Interface changes in a minibinder designed against a Bacillota transcriptional regulator

The starting design was a 90-residue minibinder that rested its third and fourth helices against the target, a predicted transcriptional regulator from Bacillota. All structures and outcomes were computed, and none was measured experimentally.

Target sequence: MSVKNHLKEIRMREYLIESKSEFARFLEVNEHAYIKWENEKSAPSMEVALMVAKKLNKKVDDIWYLG

Starting design: MSMRETLIELLEKLAAKYGKGSNVDKIIMAAANELKKRGDLDASELMRVIMKQFREGLAKLTSAKDERAVYKVHRVVSREILRLQAEAKQ

Predicted complex (target, then binder):
Amino acid sequence: MSVKNHLKEIRMREYLIESKSEFARFLEVNEHAYIKWENEKSAPSMEVALMVAKKLNKKVDDIWYLG
Amino acid sequence: MSMRETLIELLEKLAAKYGKGSNVDKIIMAAANELKKRGDLDASELMRVIMKQFREGLAKLTSAKDERAVYKVHRVVSREILRLQAEAKQ
């Protein structure tokens, strides 16, 4: 069981942003952390996940899920 | 001047470069007009509103030239939103 996400789809399909770095800047999160999240190498803390979800106008489980 | 007003001015300036009534002009102006219907918005709301209009416009295009132009405009607009967001935090 691991944490999976839809960050790449949201970035590319909803926001049309090709650069992971630019999207991390938009989300106001650490760029290196964001890259690890999108690659499913790590997951954010609950506080950061809630802030990202609010920024994207989504619920946390719209973005992150157990795979 | 608000982020919303700044982006409306940018969108109108960019639209002017593509010829009045062109497909690209119409897509850019749809985004500008949508912002005019709204009250003040933060950077994330601005990004969502504008991206929705660009996605809907792109879905209807049949010309690769027009699609490339819309993506070029998108990059300019998204970078401006990032700039405005950074300034608001200072």

On the binder's third helix, S44, M47, R48 and M51 covered a patch around target Y15, F26 and K55, while binder R55 reached target E14 and L16. On its fourth helix, H74 met the target loop at L16 and I17, and binder R79, L82, Q85 and K89 ran along target E22, R25, F26 and E28.

Following Q85N, the predicted complex was far less stable than with the starting design. The glutamine had hydrogen-bonded to target K55 and the backbone of R25 and F26. Asparagine carries the same amide on a shorter chain and may have fallen short, although no reliable pose emerged.

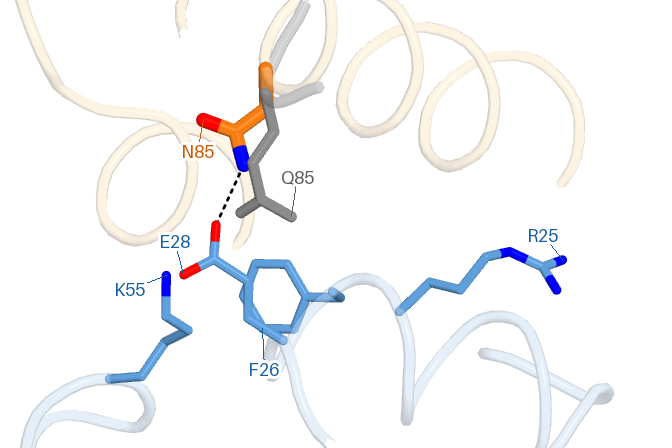
Q85N, with the old side chain in gray, the new one in orange, and target R25, F26, E28 and K55 in blue. The close-ups each come from a single predicted structure, whose polar contacts are dashed; a bond that most other predictions lack is treated as absent in the text.

Q85Y was also predicted to impair binding severely. The binder could not be placed with confidence, but a rigid aromatic ring would plausibly struggle to reproduce the glutamine's hydrogen bonds beside target E28.

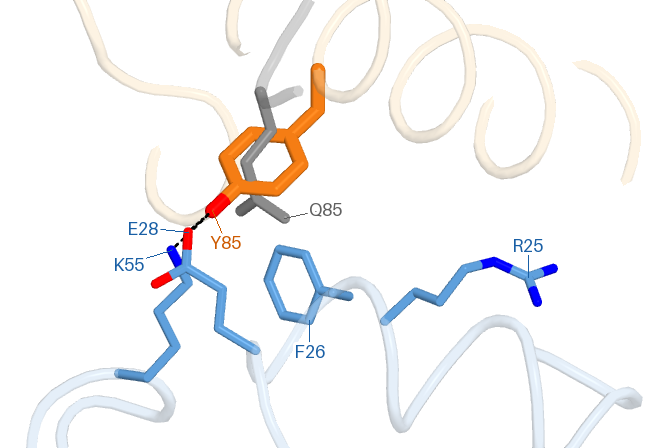
Q85Y beside target R25, F26, E28 and K55.

R55L+K89N appeared in the model to weaken binding greatly. Binder R55 had hydrogen-bonded to the backbone of target E14, and binder K89 had formed a salt bridge with target E28. Neither replacement could supply the same interaction, but their separate costs and new contacts were unresolved.

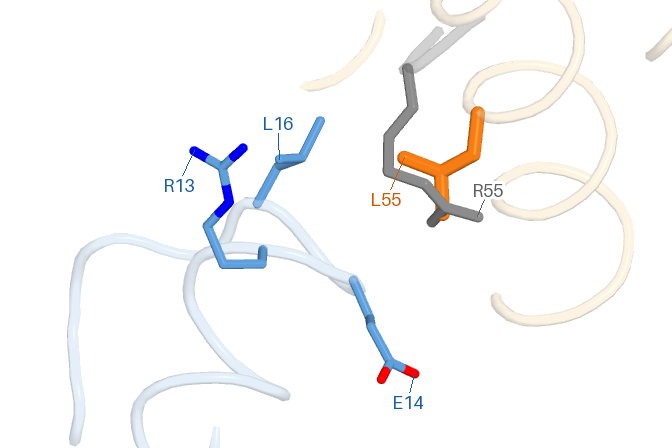
R55L beside target R13, E14 and L16.

S44D was modeled next, and it sharply reduced expected binding. The serine had lain against target F26 and K55. No dependable pose was obtained, though burying a carboxylate beside the phenyl ring may have cost more than the lysine could repay.

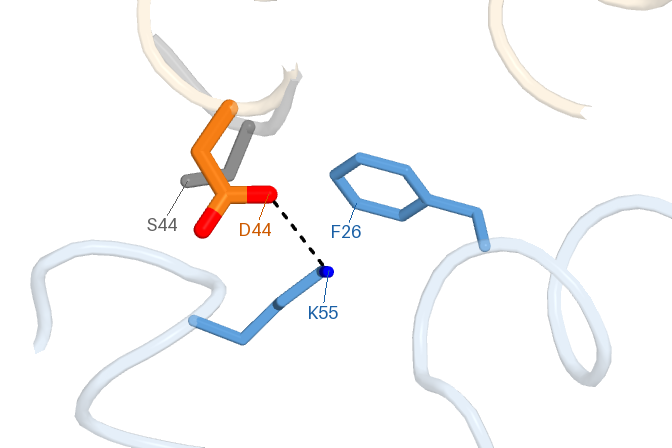
S44D beside target F26 and K55.

Following R55T, the computed complex was less stable. Threonine still touched target L16 but lost the arginine's packing and backbone hydrogen bond at target E14, suggesting that this longer reach was useful in the starting design.

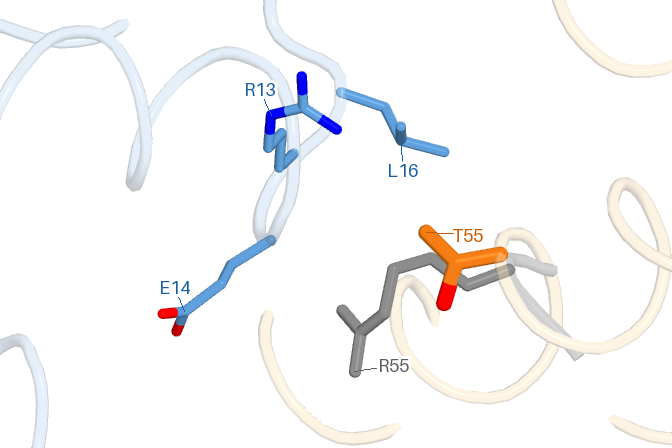
R55T with target R13, E14 and L16.

R48M was expected to impair binding heavily. The arginine had rested against target Y15 and N57 and hydrogen-bonded to the backbone of target K55. A methionine side chain cannot donate that bond, which may explain why no convincing arrangement was found.

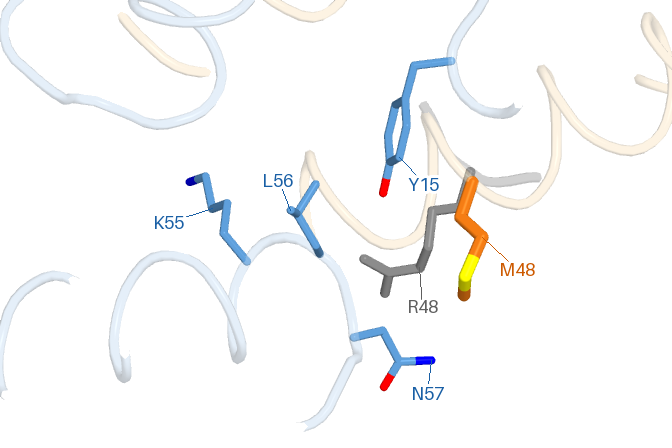
R48M with target Y15, K55, L56 and N57.

R55W+Q85H appeared to lower predicted binding substantially. Rings replaced flexible side chains that had bonded to the target backbone, at E14 for the arginine and at R25 and F26 for the glutamine. The pose was uncertain, and either change could have been responsible.

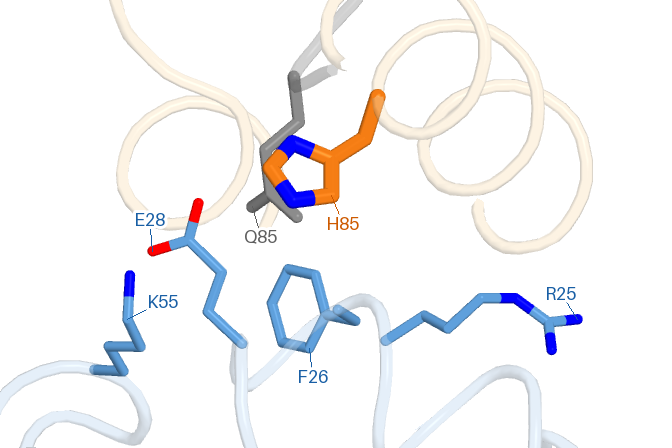
Q85H with target R25, F26, E28 and K55.

The next design carried H74F+K89R, and its modeled binding was much weaker. Phenylalanine could not make the histidine's hydrogen bonds to the backbone of target Y15 and L16, whereas arginine retained the charge that had paired with target E28. Without a trustworthy pose or either change alone, the cause remained open.

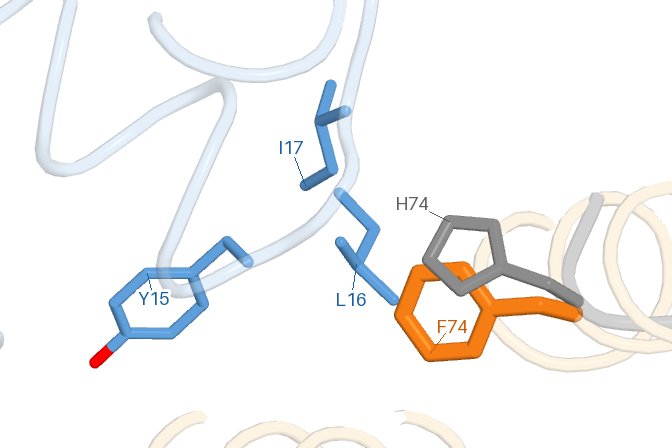
H74F laid onto the earlier design's pose, with target Y15, L16 and I17.

Following R55K, the complex was predicted to be less stable. The binder's new lysine hydrogen-bonded to the backbone of target R13, giving up the contacts with target E14 and L16. Positive charge alone therefore seemed insufficient to replace arginine.

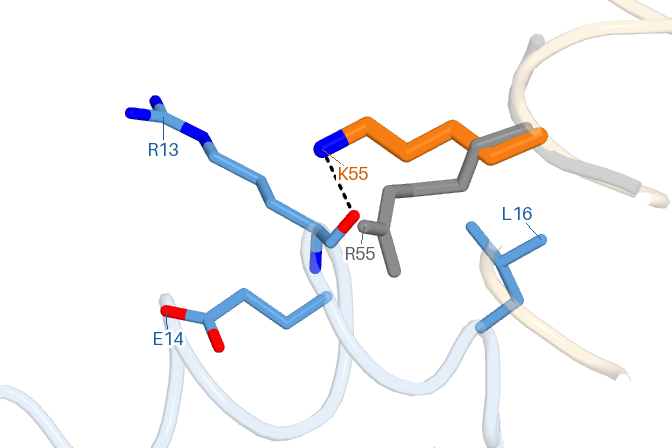
Binder R55K near target R13, E14 and L16.

M47I+M51D was computed to impair binding severely. Both methionines had lain against target Y15, with M47 also touching target F26. Branching at one position or charge at the other may have disrupted this aromatic patch, but the binder's placement was unreliable. The starting design remained the best design so far.

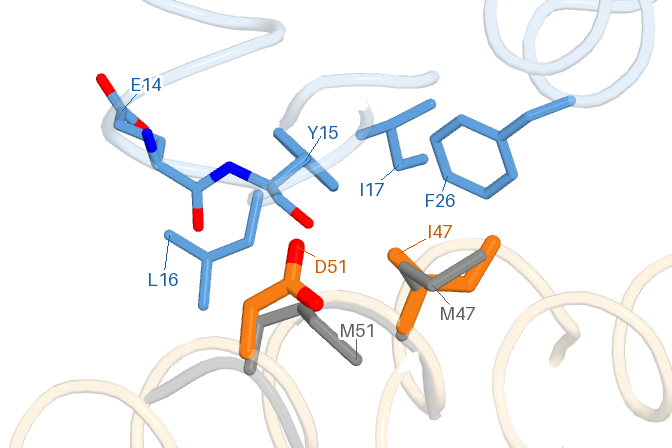
M47I+M51D laid onto the earlier design's pose, with target E14, Y15, L16, I17 and F26.

S44A+L82I appeared to improve predicted binding greatly. Both residues kept their predecessors' partners: target F26 and K55 for alanine, and target E22, R25 and F26 for isoleucine. Binder R79 also gained packing against its salt-bridge partner, target E22. A closer nonpolar fit around target F26 was plausible, although neither change could be credited alone. Both were carried forward.

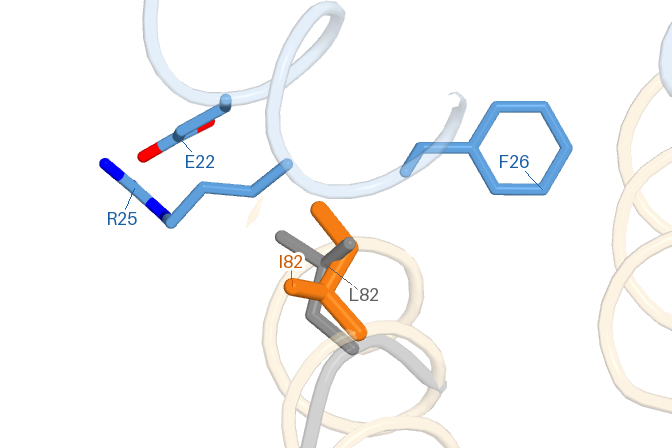
L82I beside target E22, R25 and F26.

H74F+Q85A was modeled on this new background, and expected binding fell steeply. Both changes removed side chains that had hydrogen-bonded to the target backbone, and no credible pose remained. The phenylalanine's bulk, the glutamine's absence or both may have mattered.

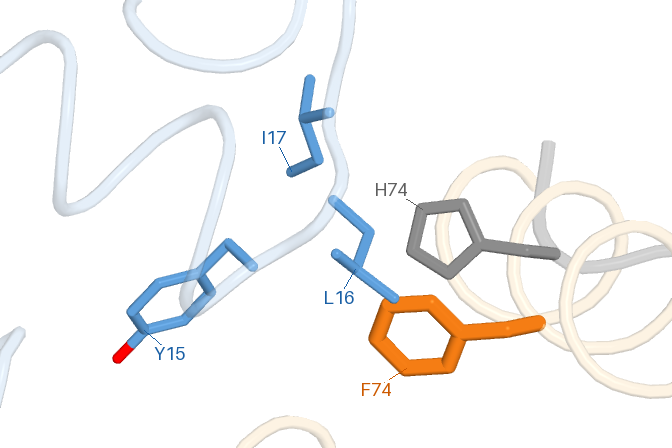
H74F beside target Y15, L16 and I17.

Following Y71R+E80K, the predicted complex was more stable than with the best design so far. On the fourth helix, the tyrosine had leaned on target L16, which arginine only grazed, while binder position 80 made no lasting target contact before or after. The contacts did not explain the gain. Both changes were retained.

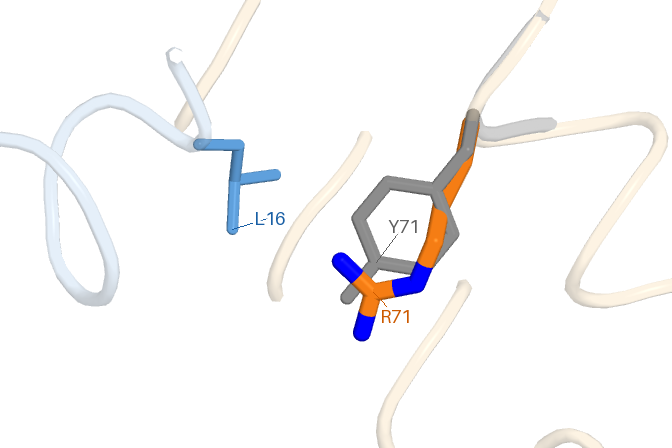
Y71R beside target L16.

Q85E was predicted to weaken binding markedly. Glutamate formed a salt bridge with target K55, but it could not donate hydrogen bonds to the backbone of target R25 and F26, and it brought negative charge close to target E28. In this background, those costs apparently outweighed the new pairing.

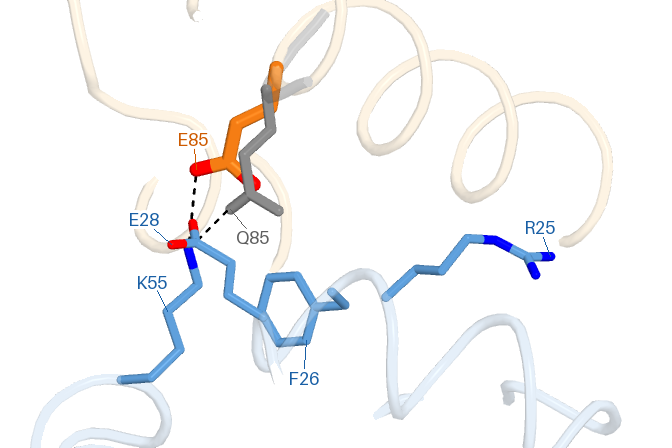
Q85E near target R25, F26, E28 and K55.

I82Q appeared in the model to impair binding strongly. Glutamine still touched target E22 and F26 and added a hydrogen bond to the E22 backbone. However, it lost contact with target R25, and binder Q85 lost its bond to that residue's backbone. A polar group here seemed to disturb both the packing and a neighboring interaction.

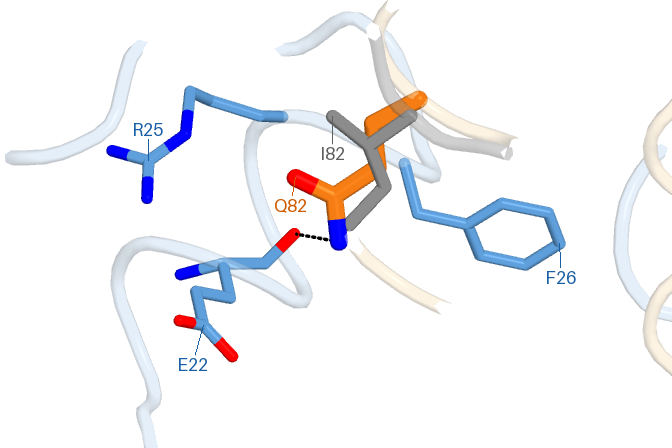
I82Q near target E22, R25 and F26.

The change modeled next was H74A, and it enhanced predicted binding. Alanine gave up the hydrogen bonds to the backbone of target Y15 and L16 but still touched L16. Binder M51 and L58 now met target L16, although binder R55 no longer did, and binder S78 reached target I17. The smaller residue may have let both helices settle against this hydrophobic loop. The change was kept.

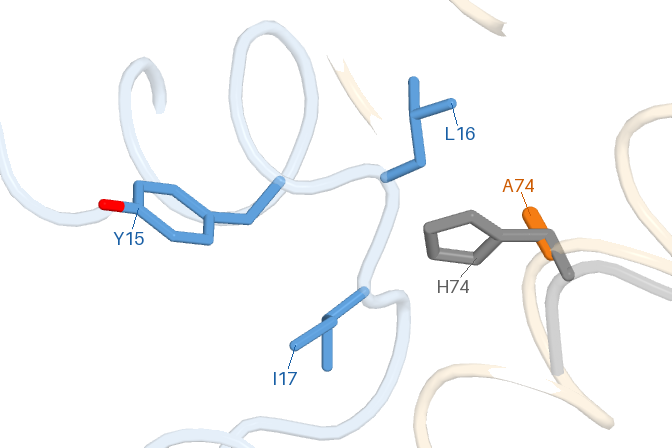
H74A near target Y15, L16 and I17.

Following R48N+R55D, the computed complex was far less stable. Asparagine hydrogen-bonded to target Y15 but lost the arginine's packing and its bond to the backbone of target K55. Aspartate left target E14 and only brushed R13. Both replacements were probably too short to maintain the earlier contacts, though their effects were not separated.

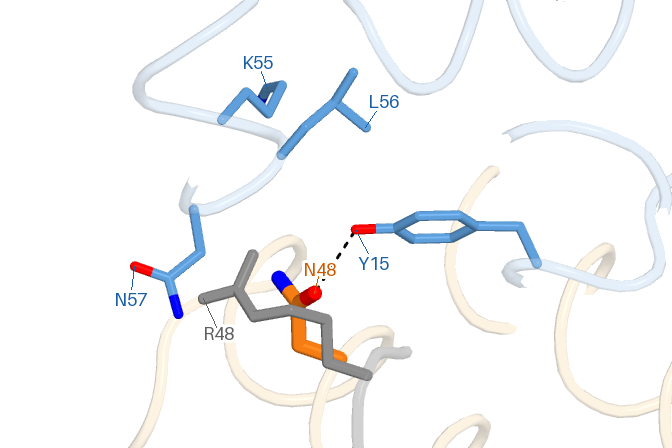
R48N near target Y15, K55, L56 and N57.

R55V+Q85E was predicted to make little difference to binding, and it was not adopted. Valine lay against target L16 instead of E14, while glutamate again paired with target K55 close to E28. Q85E alone had been very costly before H74A was present. The valine or the repacked loop contacts may have compensated, but the contacts did not settle this.

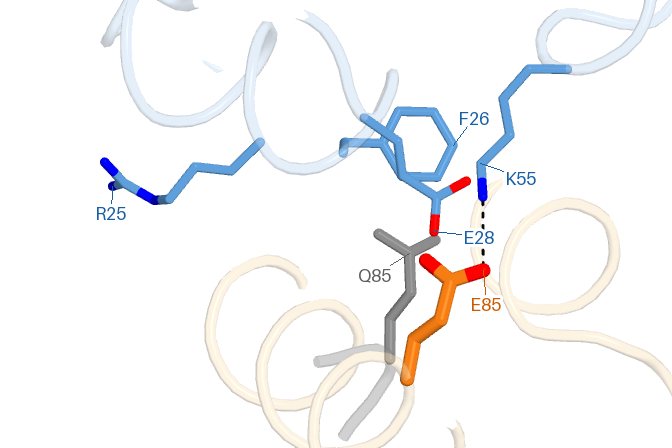
Q85E with target R25, F26, E28 and K55.

The best design overall carried S44A+Y71R+H74A+E80K+L82I. Its interface was modeled with confidence, and its predicted binding was far better than that of the starting design.

Final design: MSMRETLIELLEKLAAKYGKGSNVDKIIMAAANELKKRGDLDAAELMRVIMKQFREGLAKLTSAKDERAVRKVARVVSRKIIRLQAEAKQ

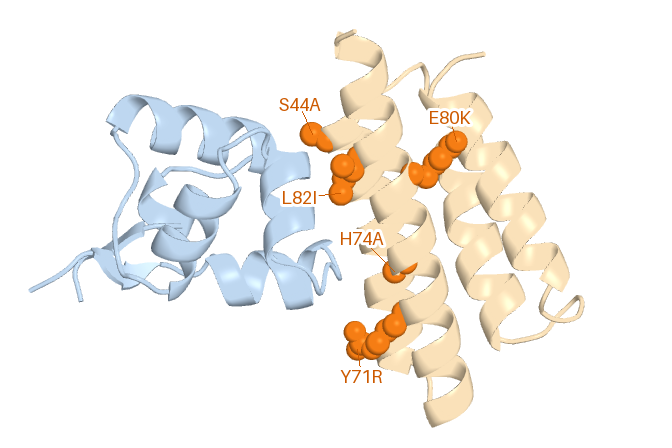
The final complex, with the target in pale blue, the binder in pale orange and the side chains that differ from the start as orange spheres.

Overall, the predictions favored a binder that covered target Y15, L16, I17 and F26 with largely nonpolar side chains. Methionines at binder positions 47 and 51 lay on this surface, and alanine at 44 and isoleucine at 82 were favored as a pair. Alanine at 74 appeared to make room for packing by binder L58 and S78. Binder R71 and K80 were favored together for no evident structural reason.

Around that surface, the predictions favored long hydrogen-bond donors that reached the target backbone: arginine at binder positions 48 and 55 and glutamine at 85, although the latter two could be replaced together in one background. Binder R79 and K89 supplied positive partners for target E22 and E28, but neither was changed in isolation. The single changes to avoid in the binder were aspartate at 44, methionine at 48, threonine or lysine at 55, glutamine at 82, and asparagine, tyrosine or glutamate at 85. Phenylalanine at 74 and aspartate at 51 were also suspect, though they were seen only alongside other changes.